A glutamine on a loop of BilS, a flavodoxin family protein from Massilicoli timonensis, is the landmark of this site: all three helices of our starting minibinder reach it. BilS is the target, and the binder has 83 residues. Every structure and binding outcome here is computed rather than measured.

Target sequence: MIVYASKSGNTKQLADALEKEMLVRSIPTAEISEEEIASCLSFLIGYWVNQGNCDEETKKLLTKLHGKQIFLFGTLGAKDSGNYYDAVKQRVEALLGDNELIGHYLCQGKIRPEVIERYRVMAKQKPDDEHLQMQLENYEAGITHPDQNDIQLLLEAYRCMKSKLHAPKR

Starting binder, our first working design: SERERKLERLEEIFEIIKRLYEKSRAMVDRGERGEEYKRVVERLKDYFEEFVAVEAQLPEEDTEYLEGEFYEMADDVMFGSND

Here is the predicted structure of the unmutated complex.
């Protein structure tokens, strides 16, 4: 079952790609029922990042899931230029409790134009500030994300997870 | 002096940012994303803009010691949230 939380459509783009790959419909996290939760063993859960952790709808969903197999996929505005993506992944994975992590994918999504514009106004006040200019360029480049390469890497992570689930039984 | 007055204002703004940032982090950690959180974030963005505006009026040697921590907070608030 594919379940996703998305506000600006970034994570929905990933869920849509998984829908096509798996030939199943995705469900918005706010619309999933307790009956659907109880009847499903394996979940592909899409989230968006809020200050280094998953969104609140996803946090609430994870508290209702017990003994499930979970593939996580998410989007954030930050470019992966260090250990930040790994830190985010670890914080989200810490929310799984007794559920089994079977895969995790995270990629850049587009930042809302008003946030970029607000940063641009700030950066113009000190145009020789290398940090402000670098970040402005990074987030302006992110307008095209998630892109086809991000989607291809998502599908590769899914296919890798699928192949591992066919490993010999103990 | 005017330079000293601006630096005092910059440090005042920085302390306000630190306080609001810690509040925003605590709210995220507790799952509090309602209207109060949104107001705190908007106040932070306003103070980020004021910080840069005052910083631009001072020599880099006066402001350099605050910049690292400022950038970390500003980037986390403005770009650590995708929606």
């Amino acid at each position: 079952m594919i379940v996703y939380a998305s506000k600006s459509g970034n994570t929905k783009q990933l869920a849509d790609a998984l829908e096509k790959e798996m030939l199943v419909r995705s469900i918005p996290t706010a619309e999933i029922s307790e009956e659907e939760i109880a009847s499903c063993l394996s979940f592909l859960i899409g989230y968006w990042v809020n200050q280094g952790n998953c969104d609140e709808e996803t946090k609430k969903l994870l508290t209702k899931l017990h003994g499930k197999q979970i593939f996580l996929f998410g989007t954030l505005g930050a470019k992966d230029s260090g250990n930040y993506y790994d830190a985010v992944k670890q914080r989200v994975e810490a929310l799984l409790g007794d559920n089994e992590l079977i895969g995790h994918y995270l990629c850049q999504g587009k930042i809302r134009p008003e946030v970029i514009e607000r940063y641009r106004v700030m950066a113009k006040q000190k145009p020789d500030d290398e940090h402000l200019q670098m970040q402005l360029e990074n987030y302006e480049a992110g307008i095209t994300h998630p892109d086809q390469n991000d989607i291809q890497l998502l599908l590769e992570a899914y296919r890798c997870m699928k192949s591992k689930l066919h490993a010999p039984k103990r | 002096s005017e330079r000293e007055r601006k630096l005092e204002r910059l440090e005042e703004i920085f302390e306000i940012i630190k306080r609001l940032y810690e509040k925003s982090r605590a709210m995220v950690d507790r799952g509090e994303r309602g209207e109060e959180y949104k107001r705190v974030v908007e106040r932070l963005k306003d103070y980020f803009e004021e910080f840069v505006a005052v910083e631009a009026q001072l020599p880099e040697e006066d402001t350099e010691y605050l910049e690292g921590e400022f950038y970390e907070m500003a980037d986390d608030v403005m770009f650590g949230s995708n929606d």

## Variant 1

Q: Does the Arg33Tyr/Met78Leu/Asp83Asn variant hold on to the target more tightly?

A: Seemingly yes; predicted binding improves. Binder Arg33 sits near the like charge of target Lys7, whereas tyrosine lies against target Asn50, Glu56 and Lys59 and hydrogen-bonds to the Cys54 backbone. Binder Leu78 stays against target Tyr119, and binder Asn83 trades a hydrogen bond with target Ser8 for one with Arg112. No single edit can take the credit, and all three enter the working design.

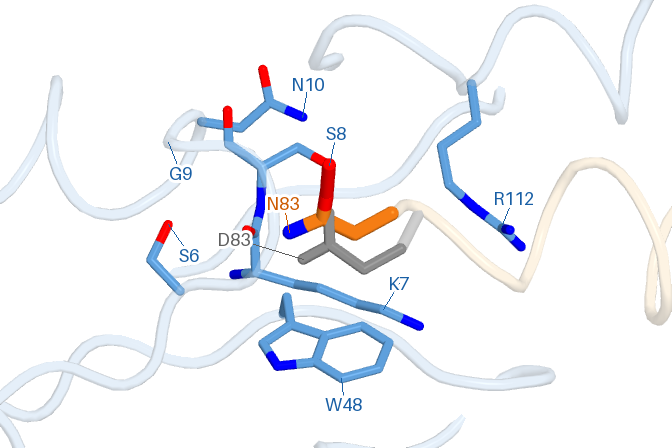
Asp83Asn, with the old side chain gray, the new one orange, and target residues including Lys7, Ser8, Trp48 and Arg112 blue. These views use one predicted model apiece and draw its polar contacts as dashes; some don't hold up in repeat predictions, and the text doesn't count them.

## Variant 2

Q: Is Tyr21Ser/Ala56Gln/Gly80Asp an improvement?

A: No, a large predicted regression, with no reliable placement on the target. Binder Gly80 makes backbone hydrogen bonds with target Gln51 and Gly52. An aspartate may crowd that close approach, though the other edits could contribute.

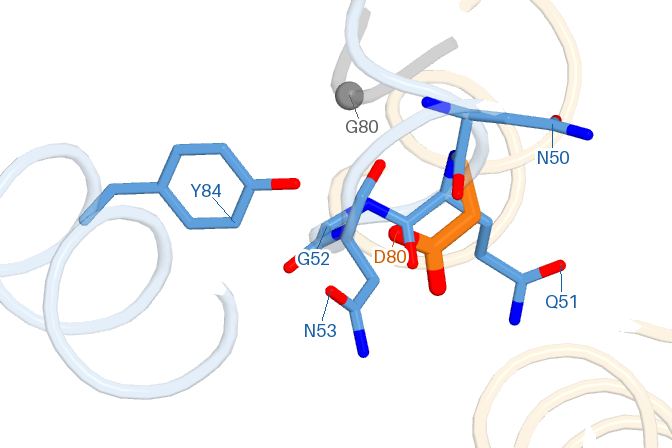
Gly80Asp, overlaid on the working design's pose, beside target Gln51 and Gly52.

## Variant 3

Q: Assume Glu15Ala is introduced. Is binding predicted to drop?

A: No, it should stay about level. Neither side chain makes lasting contact with the target, which probably explains the indifference. The working design keeps Glu15.

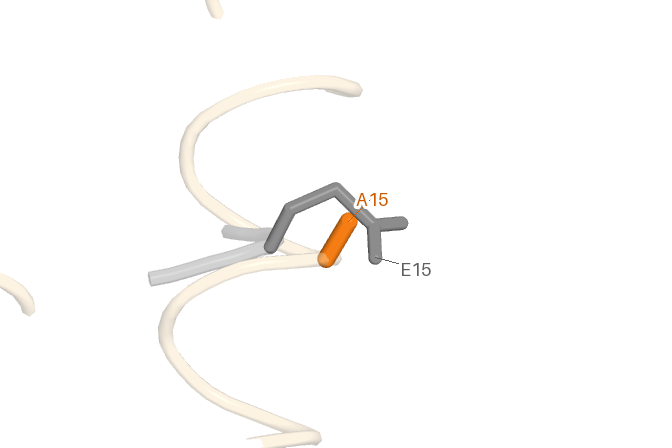
Glu15Ala, with no target residue near enough to draw.

## Variant 4

Q: What happens to binding if we go with Phe79Asn?

A: It is predicted to get much weaker. Binder Phe79 nestles among target Ala78, Ile111, Tyr119 and Gln135, while the asparagine variant finds no convincing bound arrangement. A small polar amide probably suits this largely nonpolar pocket poorly.

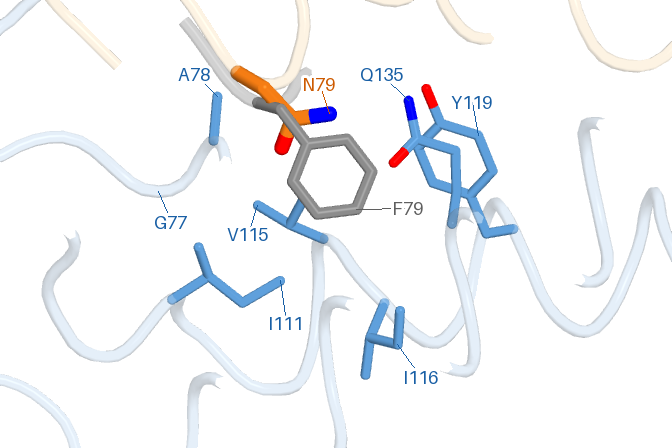
Phe79Asn, overlaid on the working design's pose, among target Ala78, Ile111, Tyr119 and Gln135.

## Variant 5

Q: Does the Tyr33Thr variant grip more tightly?

A: Seemingly not; its modelled grip loosens sharply. Threonine keeps none of the tyrosine's contacts, and binder Ser24, Arg25 and Val28 also lose contacts with target Gln51. A long side chain on this binder loop may help steady the neighbouring helix.

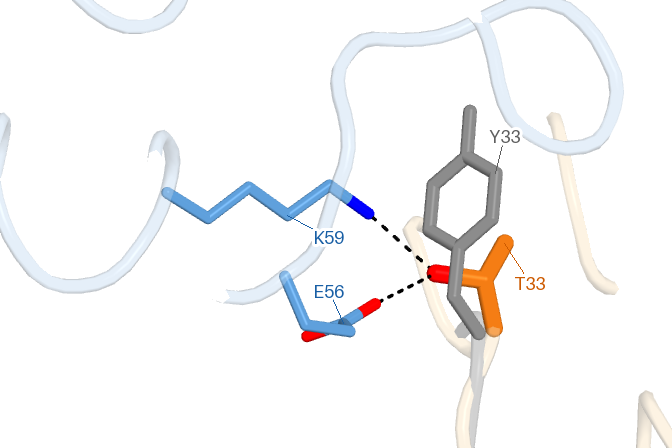
Tyr33Thr near target Glu56 and Lys59, with the old binder overlaid on the new pose.

## Variant 6

Q: Does Asp75Ser represent an improvement?

A: No, a predicted regression. Binder Asp75 hydrogen-bonds to target Tyr119, His131 and Gln135, which serine only grazes. Being polar is apparently not enough without the carboxylate's reach.

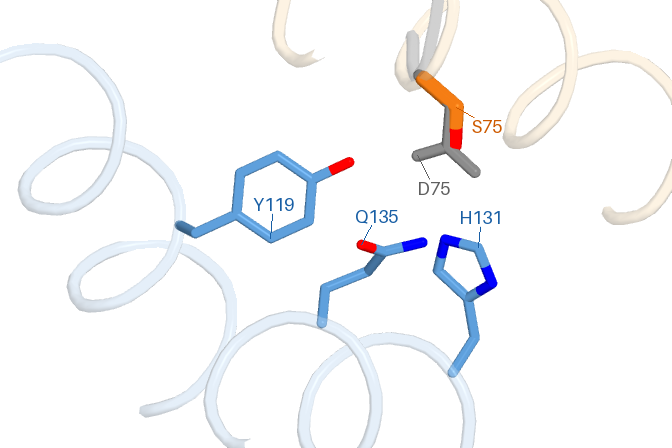
Asp75Ser beside target Tyr119, His131 and Gln135.

## Variant 7

Q: Suppose we introduce Lys45Leu/Phe48Leu/Ala53Leu. Is binding predicted to drop?

A: Yes, it is. The leucines keep the old contacts, with target Arg118, Met122 (marginally) and Gln125 respectively, so these do not explain the decline. Elsewhere, binder Tyr33 stops resting on target Lys59, and binder Glu49 on target Val121, hinting at a shift in fit.

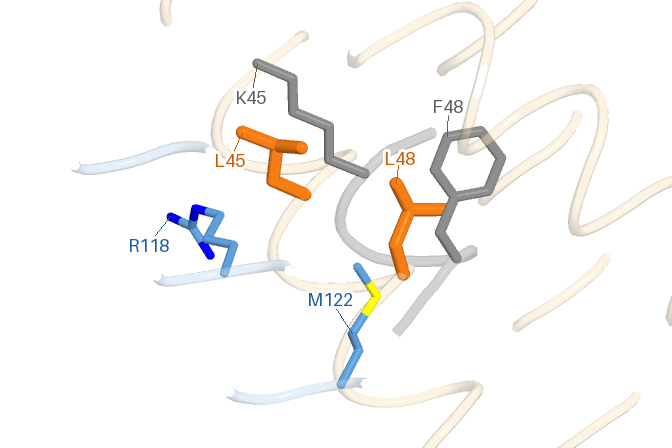
Lys45Leu and Phe48Leu near target Arg118 and Met122.

## Variant 8

Q: What happens with Asn82Thr?

A: Nothing really; computed binding is roughly unchanged. Both residues pair backbone to backbone with target Val49, hydrogen-bond to Thr75 and touch Leu76. Threonine's added contact with target Gly109 brings no evident gain, so binder Asn82 stays.

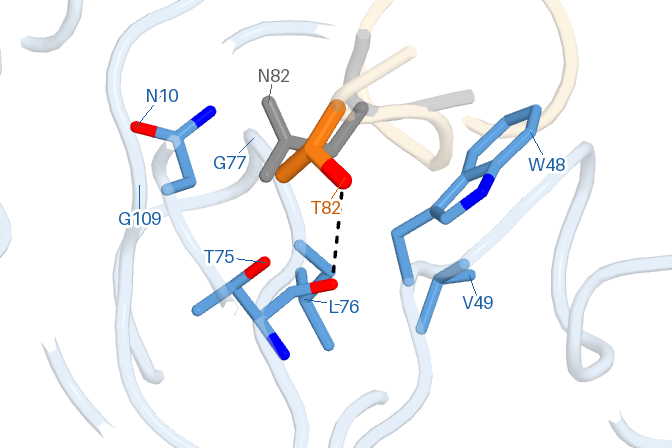
Asn82Thr among target Val49, Thr75, Leu76 and Gly109.

## Variant 9

Q: Does Tyr21Phe/Glu49Ile/Ala56Glu hold on more tightly?

A: Seemingly not; its predicted hold is far looser. Binder Glu49 forms a salt bridge with target Arg118 and lies along Val121 and Met122; isoleucine retains only Val121. Binder position 21 still just brushes target Gln51, and position 56 adds contact with target Gln125. The lost charge pair is a plausible cause, but is not isolated.

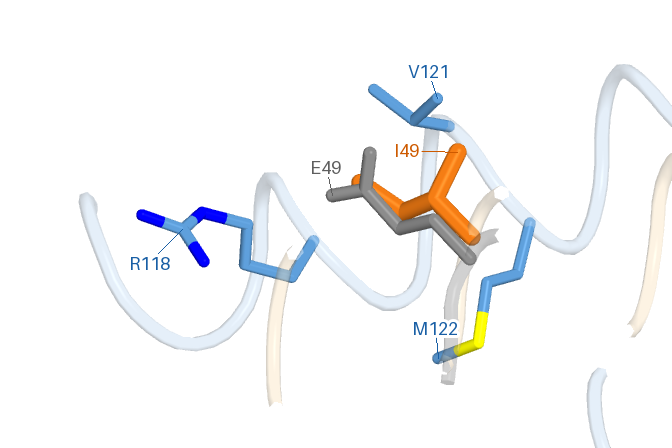
Glu49Ile beside target Arg118, Val121 and Met122.

## Variant 10

Q: Does Tyr21Glu/Asp29Lys/Tyr33Phe improve binding?

A: No, it is a severe computed regression, leaving no trustworthy pose. In the working design, binder Asp29 hydrogen-bonds to target Asn53, and binder Tyr33 to the target's Cys54 backbone. Reversing a charge and deleting a hydroxyl may break both links, though we cannot apportion blame among the three edits.

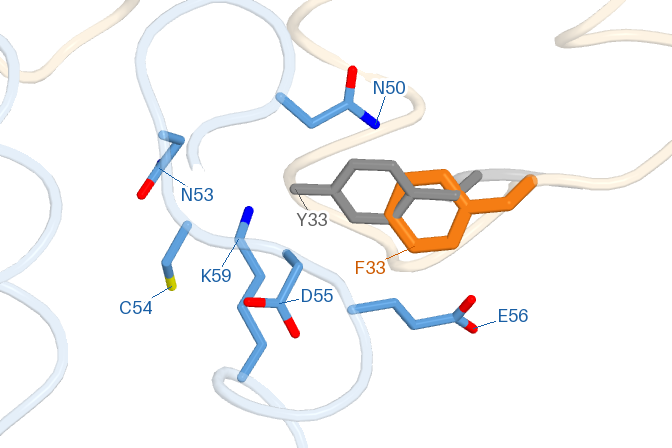
Tyr33Phe, overlaid on the working design's pose, near target Asn50, Cys54, Glu56 and Lys59.

## Variant 11

Q: With Gly80Phe alone, is binding predicted to drop?

A: Yes, steeply, and the binder no longer docks convincingly. Glycine lets the binder's backbone lie against target Gln51 and Gly52. Together with the earlier aspartate variant, this suggests there is little room for a side chain.

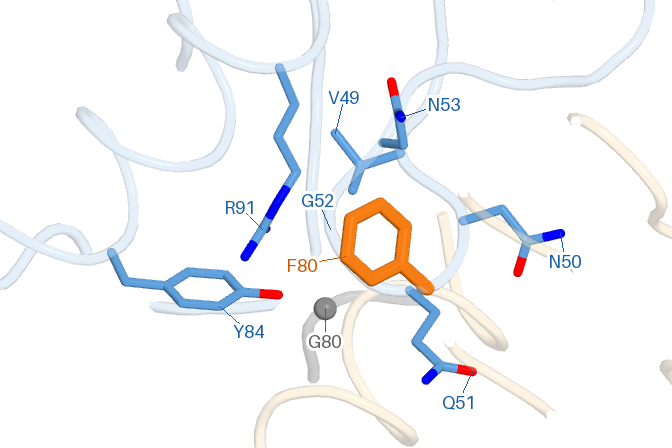
Gly80Phe, overlaid on the working design's pose, near target Gln51, Gly52 and Tyr84.

## Variant 12

Q: What if we go with Asp29Asn/Glu49Asp/Asp75Met?

A: Expected binding gets far weaker, with no dependable pose to inspect. The original acids bond to target Asn53, to Arg118, and to Tyr119, His131 and Gln135, respectively. Neutralizing the first, shortening the second and making the third nonpolar could each cost something.

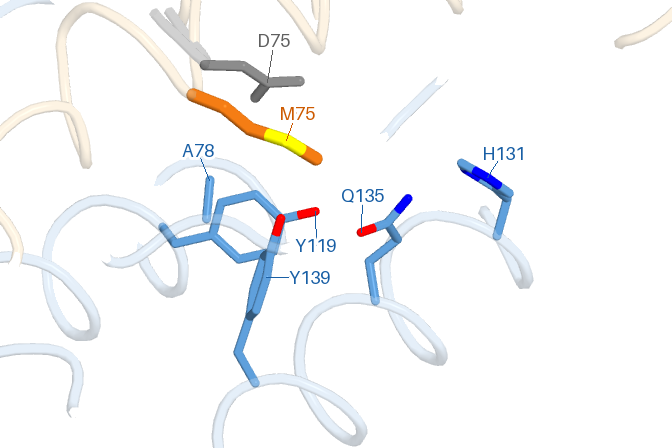
Asp75Met near target Tyr119, His131 and Gln135.

## Variant 13

Q: Does the Phe79Met variant hold the target more tightly?

A: Seemingly yes, and by a large predicted margin. Methionine keeps phenylalanine's backbone bonds to target Gly77 and Ala78 and its packing with Ala78, Ile111, Tyr119 and Gln135, so the local contacts do not explain the gain. Elsewhere, binder Leu78 now reaches target Arg118, and binder Asn83 gains backbone bonds to target Lys7 and Ser8. Perhaps a flexible nonpolar chain lets this end of the binder settle better than a rigid ring does. Met79 joins the working design.

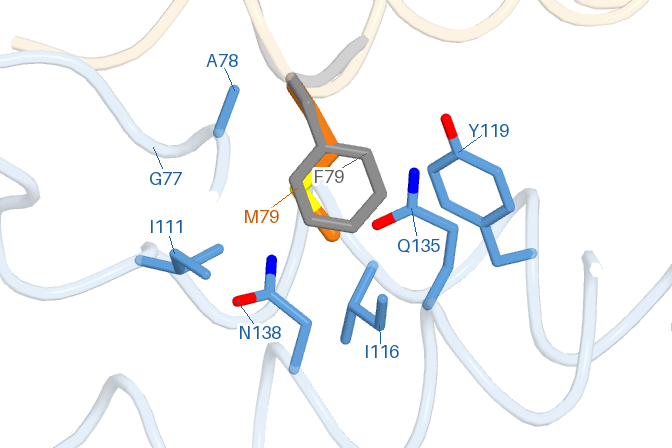
Phe79Met among target Gly77, Ala78, Ile111, Tyr119 and Gln135.

## Variant 14

Q: Is Asp76Glu an improvement?

A: No, a large modelled regression. Binder Asp76 touches and hydrogen-bonds to target Tyr84; glutamate gives that up for a salt bridge with target Arg91. Binder Asp29 and Asn83 also lose hydrogen bonds. With charge unchanged, side-chain length appears to be what matters.

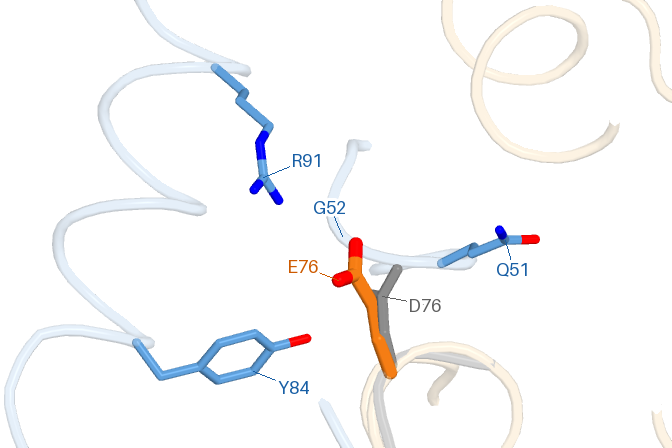
Asp76Glu near target Gln51, Tyr84 and Arg91.

## Variant 15

Q: Assume Arg25Ile/Asp29Glu/Tyr71Phe is introduced. Is binding predicted to fall?

A: Yes, a long way. Each edit removes a hydrogen bond to the target: to the Gln51 backbone, Asn53 and Asp129, respectively. Binder Phe71 still lies against target Asp129, His131 and Leu132, so the polar losses are likely culprits, in unknown shares.

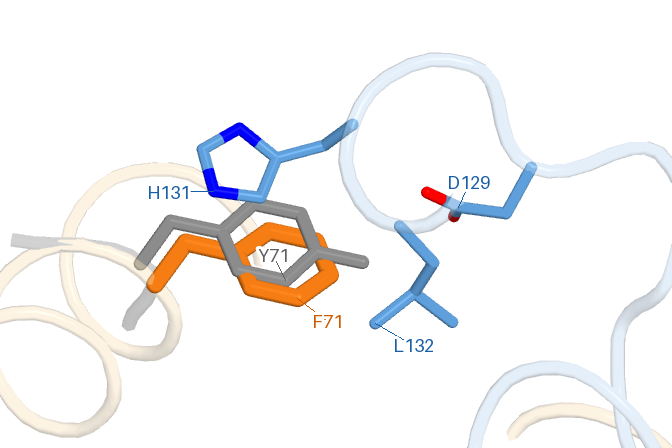
Tyr71Phe beside target Asp129, His131 and Leu132.

## Variant 16

Q: What happens to binding with Glu42Arg/Glu49Gln/Ser81Asn?

A: It weakens greatly in the prediction. Binder Glu42 and Glu49 both form salt bridges with target Arg118; afterwards, position 42 has no stable contact and position 49 has only a hydrogen bond and packing. Binder Ser81's bond to the target's Gln51 backbone also disappears, so lost charge pairing may be only part of the story.

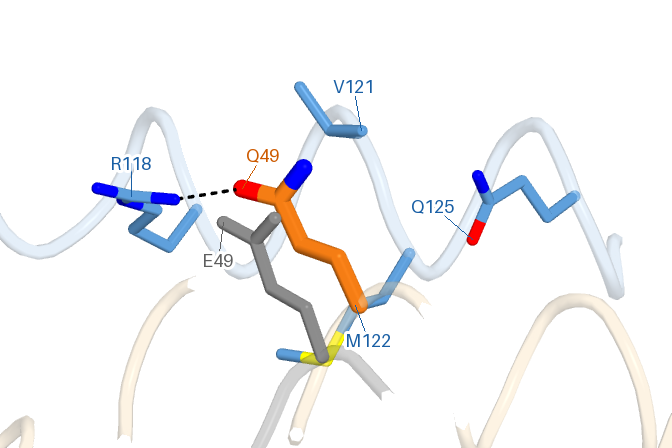
Glu49Gln near target Arg118, Val121 and Met122.

## What BilS asks of a binder

The best design carries Arg33Tyr/Met78Leu/Phe79Met/Asp83Asn and is predicted to bind far better than the start.

Final sequence: SERERKLERLEEIFEIIKRLYEKSRAMVDRGEYGEEYKRVVERLKDYFEEFVAVEAQLPEEDTEYLEGEFYEMADDVLMGSNN

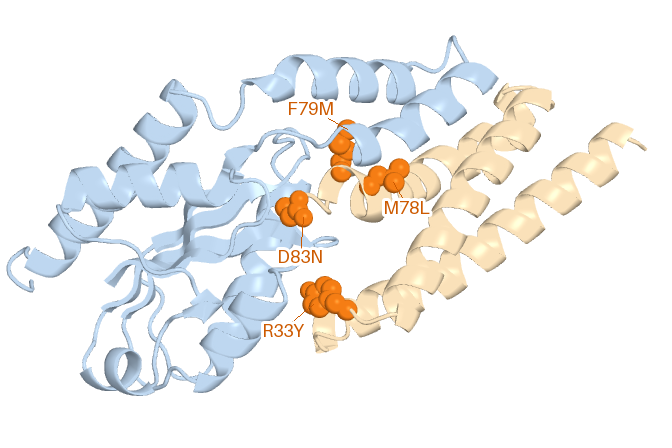
The whole final complex, with the target pale blue, the binder pale orange, and side chains that differ from the start as orange spheres.

The predictions favor a closely fitted end to the binder's third helix: Asp75 bonding to target Tyr119, His131 and Gln135, a short acid at 76 for target Tyr84, flexible nonpolar methionine at 79, and glycine at 80 against the target's Gln51 loop. They also favor tyrosine at binder position 33. Single edits support each of these choices.

Combined edits suggest, less firmly, keeping binder Glu42 and Glu49 opposite target Arg118, along with the hydrogen bonds of binder Arg25, Asp29 and Tyr71. Binder positions 15 and 82 tolerate the substitutions tried. The predictions argue against a side chain at 80, a small polar residue at 79, shortening 33 or 75, and lengthening 76, even when that buys a new salt bridge.